User: The target is a DUF4174 domain-containing protein from Acetobacteraceae.

Target sequence: MALGLMTLMGATQSPSRLVIVVGQPNDPRVIQQHATLDQDAAALRERDVVVRGMTPEAAQHEWPDPGDKPEVIFEVLLIGKDGGVKLRRTTPVASSEITRLIDTMPMRQREMK

Starting antibody Fv, with VH and VL each numbered sequentially: VH: QVQLVQSGAEVKKPGSSVKVSCKASGGTLSKSLVSWVRQAPGQGLEWMGWITPKYGVTNYAQKFQGRVIITADESSNTAYMELNSLKSEDTAVYYCAKQDWDDFFFFPPDDGELFDIWGQGTMVTVSS VL: DIVLTQTPLSLPVSLGDQASISCRSSQSLLRLGGYSSLHWYLQKPGQSPKLLIYKVSNRASGVPDRFSGSGSGTDFTLKISRVEAEDLGVYFCSQENYPFSRTFGAGTKLELK

The two are predicted to dock like this:
Amino acid sequence: MALGLMTLMGATQSPSRLVIVVGQPNDPRVIQQHATLDQDAAALRERDVVVRGMTPEAAQHEWPDPGDKPEVIFEVLLIGKDGGVKLRRTTPVASSEITRLIDTMPMRQREMK
Amino acid sequence: QVQLVQSGAEVKKPGSSVKVSCKASGGTLSKSLVSWVRQAPGQGLEWMGWITPKYGVTNYAQKFQGRVIITADESSNTAYMELNSLKSEDTAVYYCAKQDWDDFFFFPPDDGELFDIWGQGTMVTVSS
Amino acid sequence: DIVLTQTPLSLPVSLGDQASISCRSSQSLLRLGGYSSLHWYLQKPGQSPKLLIYKVSNRASGVPDRFSGSGSGTDFTLKISRVEAEDLGVYFCSQENYPFSRTFGAGTKLELK
């Protein structure tokens, strides 16, 4: 019984980390965020990062923000391989901030060894 | 359905300027990226630049930097391309093209469709 | 800048033939999202270009299933399984290095023998 649960939990781990750029595709912050991440693609890819864009409505549905907050227009999320939200920012984020955060995670430290 | 209607053909002298308009009907430019692309007679397509009409952010091809000005008037749902210091080599059909992406950054790719619509083209002839 | 090289530049066919057009990029078009912004257009005589295939393999709305796109990295292919008279014209591949620039291949003229 416990062995079957451990197997199922292992199968639910994502092979990728997600950076979700939330906003309208023609929003200058969305455009700039994608450009920033693309310039550092090698470093992000080495950390198994996949970048996706989402509308504010879709992102709120998938990863609801807790509490009473203003309507989101632009947001950057980092989703760990465990599905947890590791970063939620309403202003553009440097790629180095993302890679530095990932490098502090236990799962990332195991991957490097 | 969304249509892009461009201003009429123009004949210009070398050294002058031309301003081509691109008006959207049946939809809005507020969610769009609008590119300008030209095609000289018998030749291929050459991207000139784009604008985000809602935000006024532009990006110009290096070849046209300093000669092209792309603008938009969101209230009239119209984008414009102005090309200065015209030469005979600028004789071409000028197209505007509107790109909208509905969730096109999401995966799998079939969840995000690219809506790409082109104007009818504007012939600009530069001759002495 | 990214250069797209199309081959052949002219492709004479008979109606009902299979046609294949190649587009080669001077550098990889793979983005961090796992997609490539490589698109195919058809320009019929006297008309503006019309989108056929976006992101390598996705048919635009209203495009018949005899058109298919494939490829990855630097090598991409458009295939027409059975050429019809309405398919004649010039085919362009295009890349969109979002958000910086776009480039086009030189075109392939599909014409009757």

Advisor: The structures and effects discussed here come from computational prediction, not measurement, and real binding may differ.

User: What does VH K31L do?

Advisor: It is predicted to be damaging. Lys31 in CDR-H1 only grazes the target's Asn26, while leucine in its place hydrogen bonds to that residue through its backbone. The contacts don't explain the loss, though a hydrophobic side chain may be poorly suited to this polar spot. Lys31 stays.

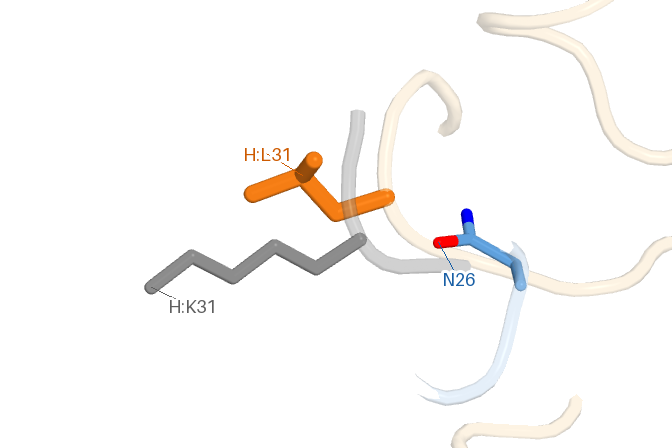
VH K31L beside Asn26, with the old side chain in gray, the new one in orange and target residues in blue. Throughout, dashed lines are the polar contacts of just the one model drawn; the text counts only contacts that most of the models share.

User: How about VH P108Q?

Advisor: The predicted effect is strongly positive. Pro108 in CDR-H3 has no consistent contact with the target, whereas glutamine rests against Arg52 on a target strand. Its neighbors gain too: VH Phe104 forms a backbone-to-backbone hydrogen bond with the target's Thr55, VH Phe105 reaches Ala58, and VH Phe106 reaches Gly23. Removing proline's rigid ring probably lets the loop settle along the strand. This mutant becomes the parent sequence.

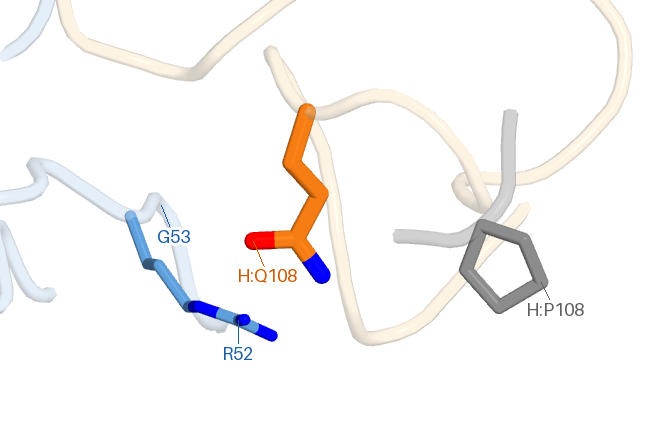
VH P108Q near the target's Arg52 and Gly53, with the old binder laid onto the new pose.

User: And VL G33N?

Advisor: Predicted affinity is much lower. Either residue at this CDR-L1 position just brushes the target's Val51, but CDR-H3 suffers: VH Phe104 loses its backbone bond with Thr55, and VH Phe105 loses Met54 and Ala58. Glycine may allow a backbone shape or close approach that asparagine cannot, so it is retained.

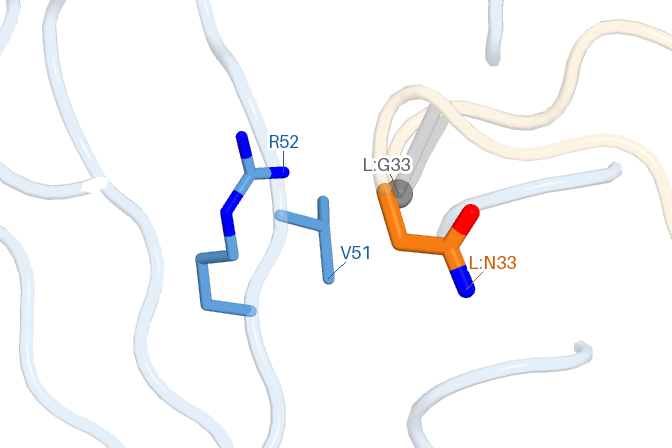
VL G33N next to the target's Val51 and Arg52.

User: What happens with VH F104W and VL L32H together?

Advisor: The pair is computed to be unfavorable. In CDR-H3, tryptophan keeps the backbone bond with the target's Thr55, and its packing shifts from Thr55 and Glu57 to Glu57 and Ala58.

VL Leu32 nestles among the target's Leu37, Ala41, Leu44, Arg45 and Val51. Histidine gains hydrogen bonds to His34 but gives up Ala41, Leu44, Arg45 and the backbone bond with Val51. Elsewhere, VH Gln108 gains a hydrogen bond to Arg52, while VL Leu30 loses its bond to Arg45 and VL Pro99 loses Ala35. A polar ring may fit this largely hydrophobic pocket poorly, but the mutations' effects cannot be separated. Neither is kept.

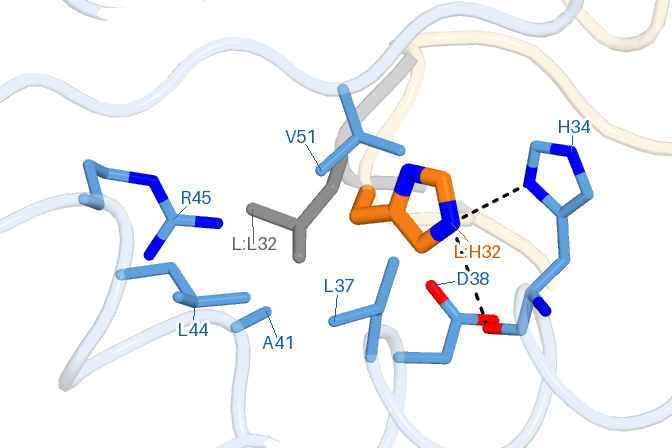
VL L32H among the target's His34, Leu37, Asp38, Ala41, Leu44, Arg45 and Val51.

User: What about VH Y55D?

Advisor: It is predicted to be severely damaging. Tyr55 in CDR-H2 lies against the target's Asn26, Asp27 and Pro28, and with aspartate the model finds no reliable binding arrangement. Likely causes are the loss of a broad ring against proline and the arrival of a negative charge near Asp27. The tyrosine remains.

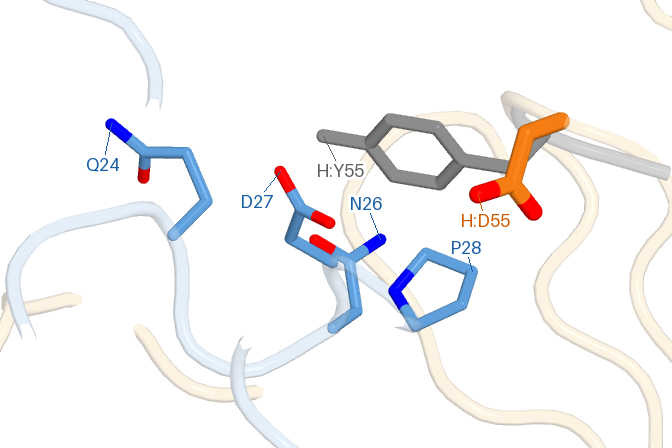
VH Y55D near the target's Asn26, Asp27 and Pro28, with the mutant laid onto the earlier design's pose.

User: How does VH L33Y fare in combination with VH F104L?

Advisor: The predicted effect is strongly negative. In the parent sequence, VH Leu33 in CDR-H1 lightly touches the target's Ile31, while VH Phe104 contacts Thr55 and Glu57. The mutant cannot be placed on the target with confidence, so its contacts offer no explanation. Either mutation or both could be responsible, and both are dropped.

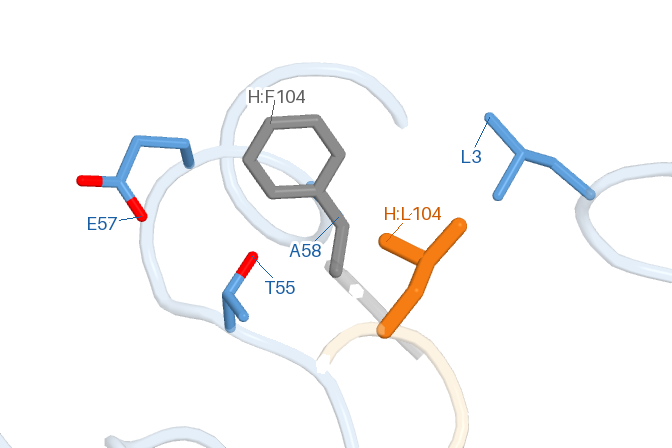
VH F104L with the target's Leu3, Thr55, Glu57 and Ala58.

User: What does VH F106Y change?

Advisor: It is predicted to be tolerated, with no clear gain. Phe106 in CDR-H3 sits among the target's Gly23, Pro25, Val30, Gly53, Met54 and Thr55, and its backbone bonds with that of Gly53. Tyrosine preserves nearly all of this and adds hydrogen bonds to the backbones of Gly23 and Met54. These may only repay the cost of taking a hydroxyl out of water. The parent sequence keeps phenylalanine.

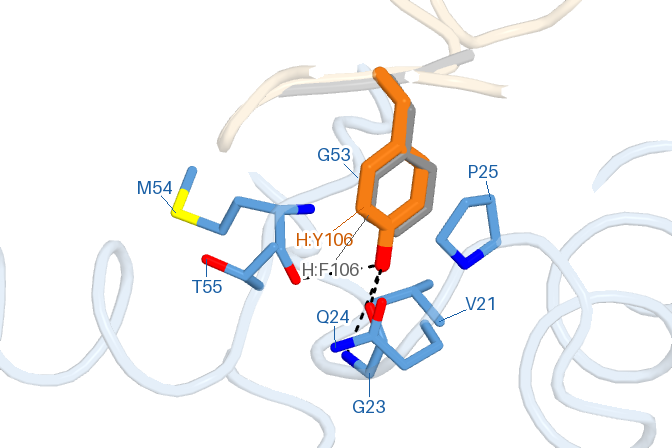
VH F106Y amid the target's Gly23, Pro25, Gly53, Met54 and Thr55.

User: And VH F104T with VL Y98I?

Advisor: Together they are predicted to be advantageous. VH Thr104 keeps the backbone bond with the target's Thr55 and packs against Ala58 instead of Thr55 and Glu57, so an aromatic ring seems dispensable here. In CDR-L3, Tyr98 only skims Ile31 and Ala35 on a target helix, whereas isoleucine makes a firmer hydrophobic contact with Ile31. Neither mutation can be credited alone, and both enter the parent sequence.

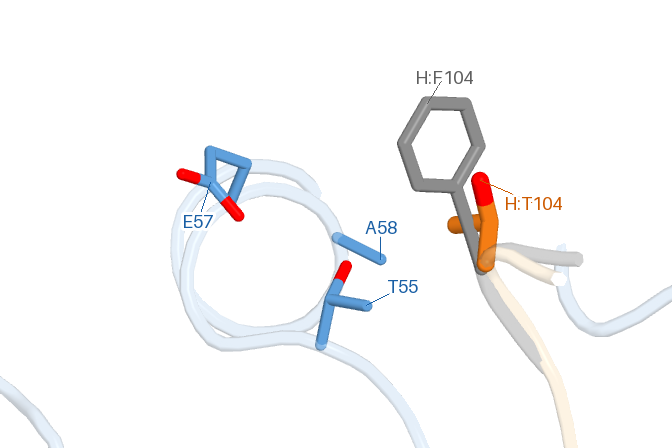
VH F104T beside the target's Thr55, Glu57 and Ala58.

User: What is the effect of VL R31T?

Advisor: Predicted affinity is higher. Arg31 in CDR-L1 forms a salt bridge with the target's Asp38 in the starting design, but in the current parent sequence it merely leans on that residue. Threonine keeps this packing and adds a hydrogen bond from its backbone to the target's Arg45. A compact, uncharged side chain may help the loop approach Arg45. The mutation is carried forward.

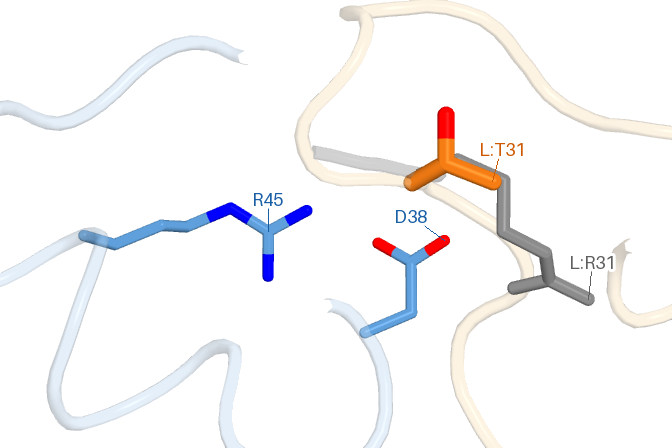
VL R31T with the target's Asp38 and Arg45.

User: How about VL L30D?

Advisor: The predicted effect is neutral. Leucine and aspartate at this CDR-L1 position both hydrogen bond to the target's Arg45 through the backbone, and no salt bridge appears. That suggests the side chain matters little here. Leu30 is left in place.

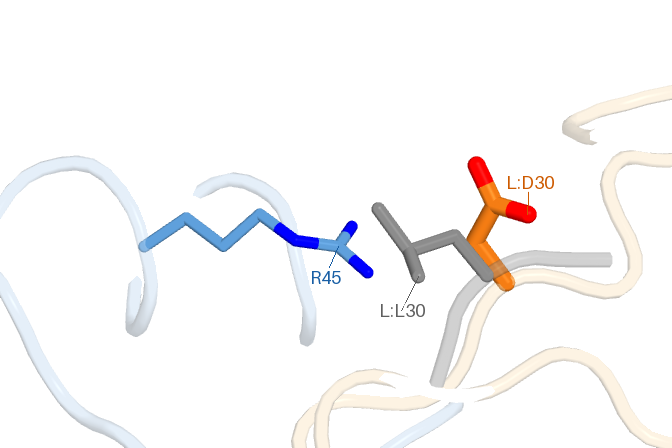
VL L30D near the target's Arg45.

User: And VL T31D?

Advisor: It is computed to be highly unfavorable. Aspartate retains the backbone bond to the target's Arg45 but loses threonine's packing against Asp38, plausibly because the like charges repel. CDR-H3 loosens too: VH Phe105 loses Ala58, VH Phe106 loses Gly23, and VH Gln108 loses a hydrogen bond to the backbone of Gly53. Thr31 stays.

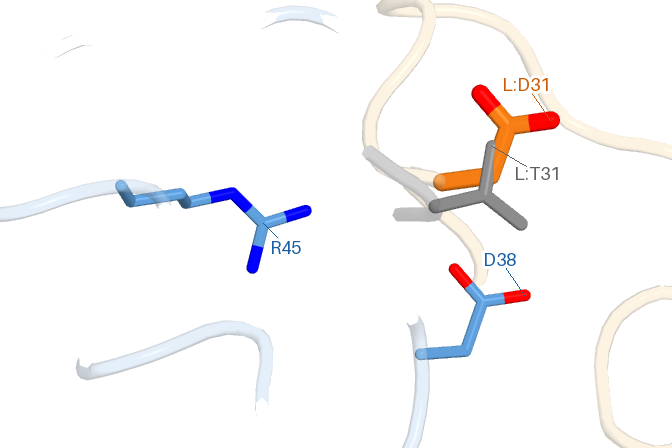
VL T31D alongside the target's Asp38 and Arg45.

User: What does VH K31S do?

Advisor: Predicted affinity is about the same. Where lysine hardly meets the target's Asn26, serine makes a backbone hydrogen bond to it. VH Thr104 also gains contact with Ala58, and VH Phe106 with Thr55. Leucine makes the same Asn26 bond and fares worse, so that bond seems to offer little, while polar side chains may suit the position better. The parent sequence is unchanged.

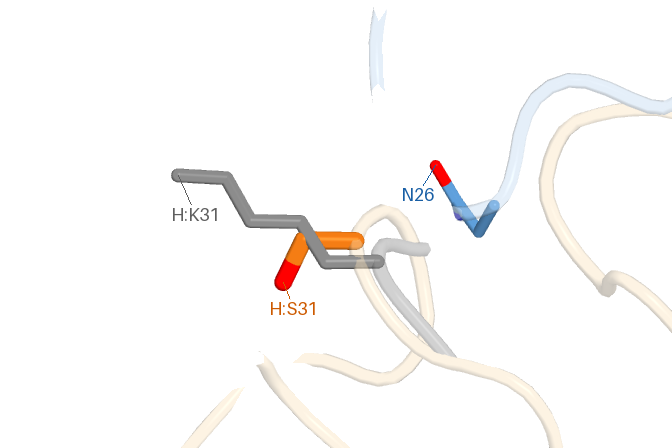
VH K31S next to the target's Asn26.

User: What about VH S32P?

Advisor: The predicted effect is negative. The backbone of Ser32 in CDR-H1 hydrogen bonds to the target's Asn26, and proline leaves only a glancing contact. Proline has no backbone NH to donate and restricts the loop's shape, either of which could cost the bond. Serine is kept.

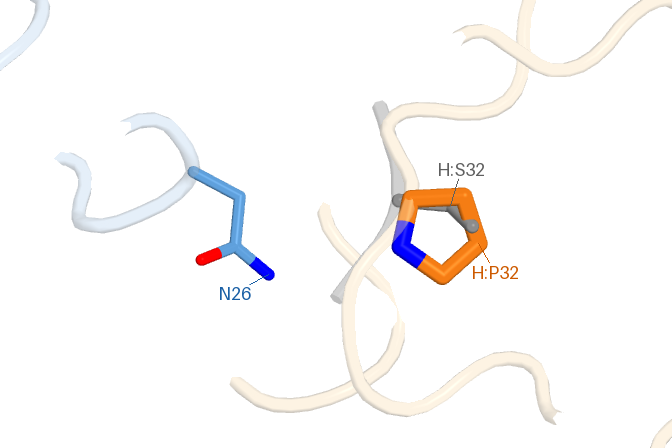
VH S32P beside the target's Asn26.

User: How does VH Q108Y fare?

Advisor: Predicted affinity is far lower. Glutamine lies against the target's Arg52 and hydrogen bonds to the backbone of Gly53, while tyrosine has only a bond from its own backbone to Arg52. VH Phe107 picks up Met54, but VH Phe105 loses it, VH Phe106 loses Gly23, and VH Thr104 loses its bond with Thr55. Simply being rid of proline is apparently not enough: glutamine's slim, polar side chain seems to fit where a bulky ring disturbs the loop. Gln108 remains.

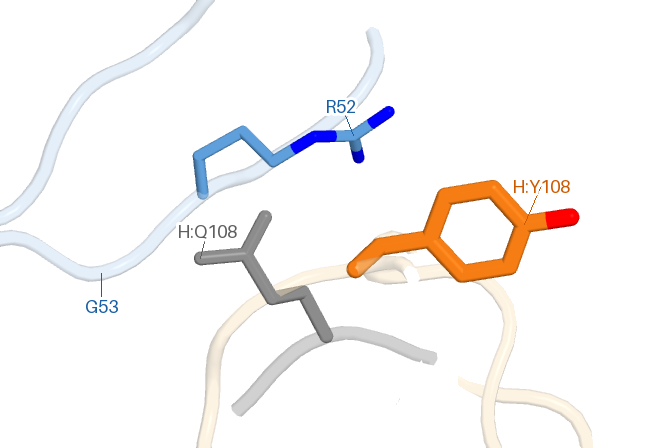
VH Q108Y with the target's Arg52 and Gly53.

User: What happens with VH T52S plus VH F106M?

Advisor: The combination is predicted to be damaging. In CDR-H2, Thr52 has only faint contact with the target's Asn26, Pro28 and Ile31. Serine hydrogen bonds to the backbone of Asn26, and VH Leu33 gains packing with Asn26 and Ile31.

Methionine at VH 106, however, keeps only Pro25 from phenylalanine's broad contact surface. The backbone bond with Gly53 disappears, as does that between VH Thr104 and the target's Thr55. Since tyrosine is tolerated, losing the ring is a plausible cause, though neither mutation is seen alone. Both are discarded.

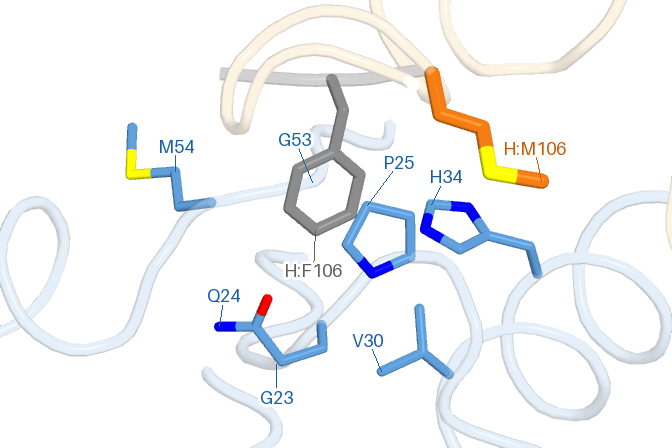
VH F106M among the target's Gly23, Gln24, Pro25, Val30, His34, Gly53 and Met54.

User: And VL P99S?

Advisor: It is predicted to be tolerated, without improvement. Pro99 in CDR-L3 rests on the target's Ile31 and Ala35, while serine just brushes Ala35. VH Gln108 also loses its bond to Gly53. These contacts apparently count for little in this mutant, or are offset by something not visible in them. Proline stays.

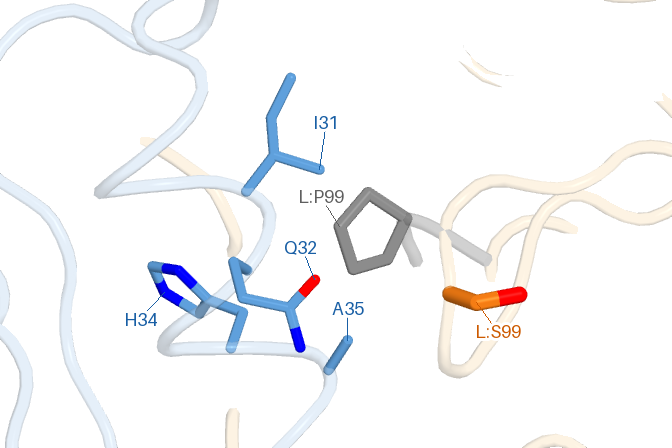
VL P99S near the target's Ile31, Gln32, His34 and Ala35.

User: What does VL L32G do?

Advisor: It is computed to be unfavorable. Glycine keeps the backbone hydrogen bonds with the target's Asp38 and Val51 but vacates the pocket formed by Leu37, Ala41, Leu44, Arg45 and Val51. VL Leu30 also loses its bond to Arg45. This single mutation suggests that the leucine side chain itself matters, in keeping with the histidine mutant. Leu32 is retained.

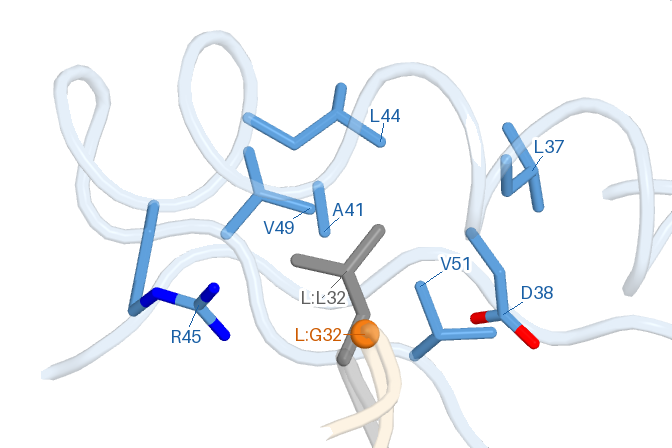
VL L32G among the target's Leu37, Asp38, Ala41, Leu44, Arg45 and Val51.

User: Which design is best overall?

Advisor: It combines VH P108Q and F104T with VL R31T and Y98I. Its predicted affinity is much higher than that of the starting design, and its interface is modelled with confidence.

Its sequence is: VH: QVQLVQSGAEVKKPGSSVKVSCKASGGTLSKSLVSWVRQAPGQGLEWMGWITPKYGVTNYAQKFQGRVIITADESSNTAYMELNSLKSEDTAVYYCAKQDWDDTFFFQPDDGELFDIWGQGTMVTVSS VL: DIVLTQTPLSLPVSLGDQASISCRSSQSLLTLGGYSSLHWYLQKPGQSPKLLIYKVSNRASGVPDRFSGSGSGTDFTLKISRVEAEDLGVYFCSQENIPFSRTFGAGTKLELK

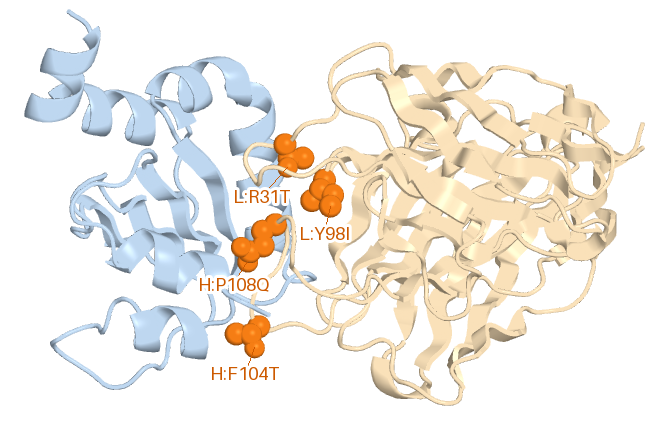
The whole final complex, with the target in pale blue, the binder in pale orange and side chains that differ from the start as orange spheres.

User: So what does this target want from a binder?

Advisor: The predictions favor a CDR-H3 that hydrogen bonds to the target's backbone at Gly53 and Thr55. That goes with glutamine at VH 108 and phenylalanine or tyrosine at VH 106, against Pro25 and Val30. Threonine at VH 104 and isoleucine at VL 98 are favored as a pair.

In CDR-L1, they favor leucine at VL 32 to fill the hydrophobic pocket, glycine at VL 33, and small, neutral threonine at VL 31 beside the target's Asp38. At the target's Asn26 to Pro28, they favor the ring of VH Tyr55 and the backbone bond from VH Ser32. VL 30 accepts aspartate, and VL 99 and VH 31 accept serine.

They argue against aspartate at VH 55 or VL 31, next to the target's own aspartates, against proline or tyrosine at VH 108, and against asparagine at VL 33. Proline at VH 32, leucine at VH 31 and an emptied pocket at VL 32 are also predicted to weaken binding.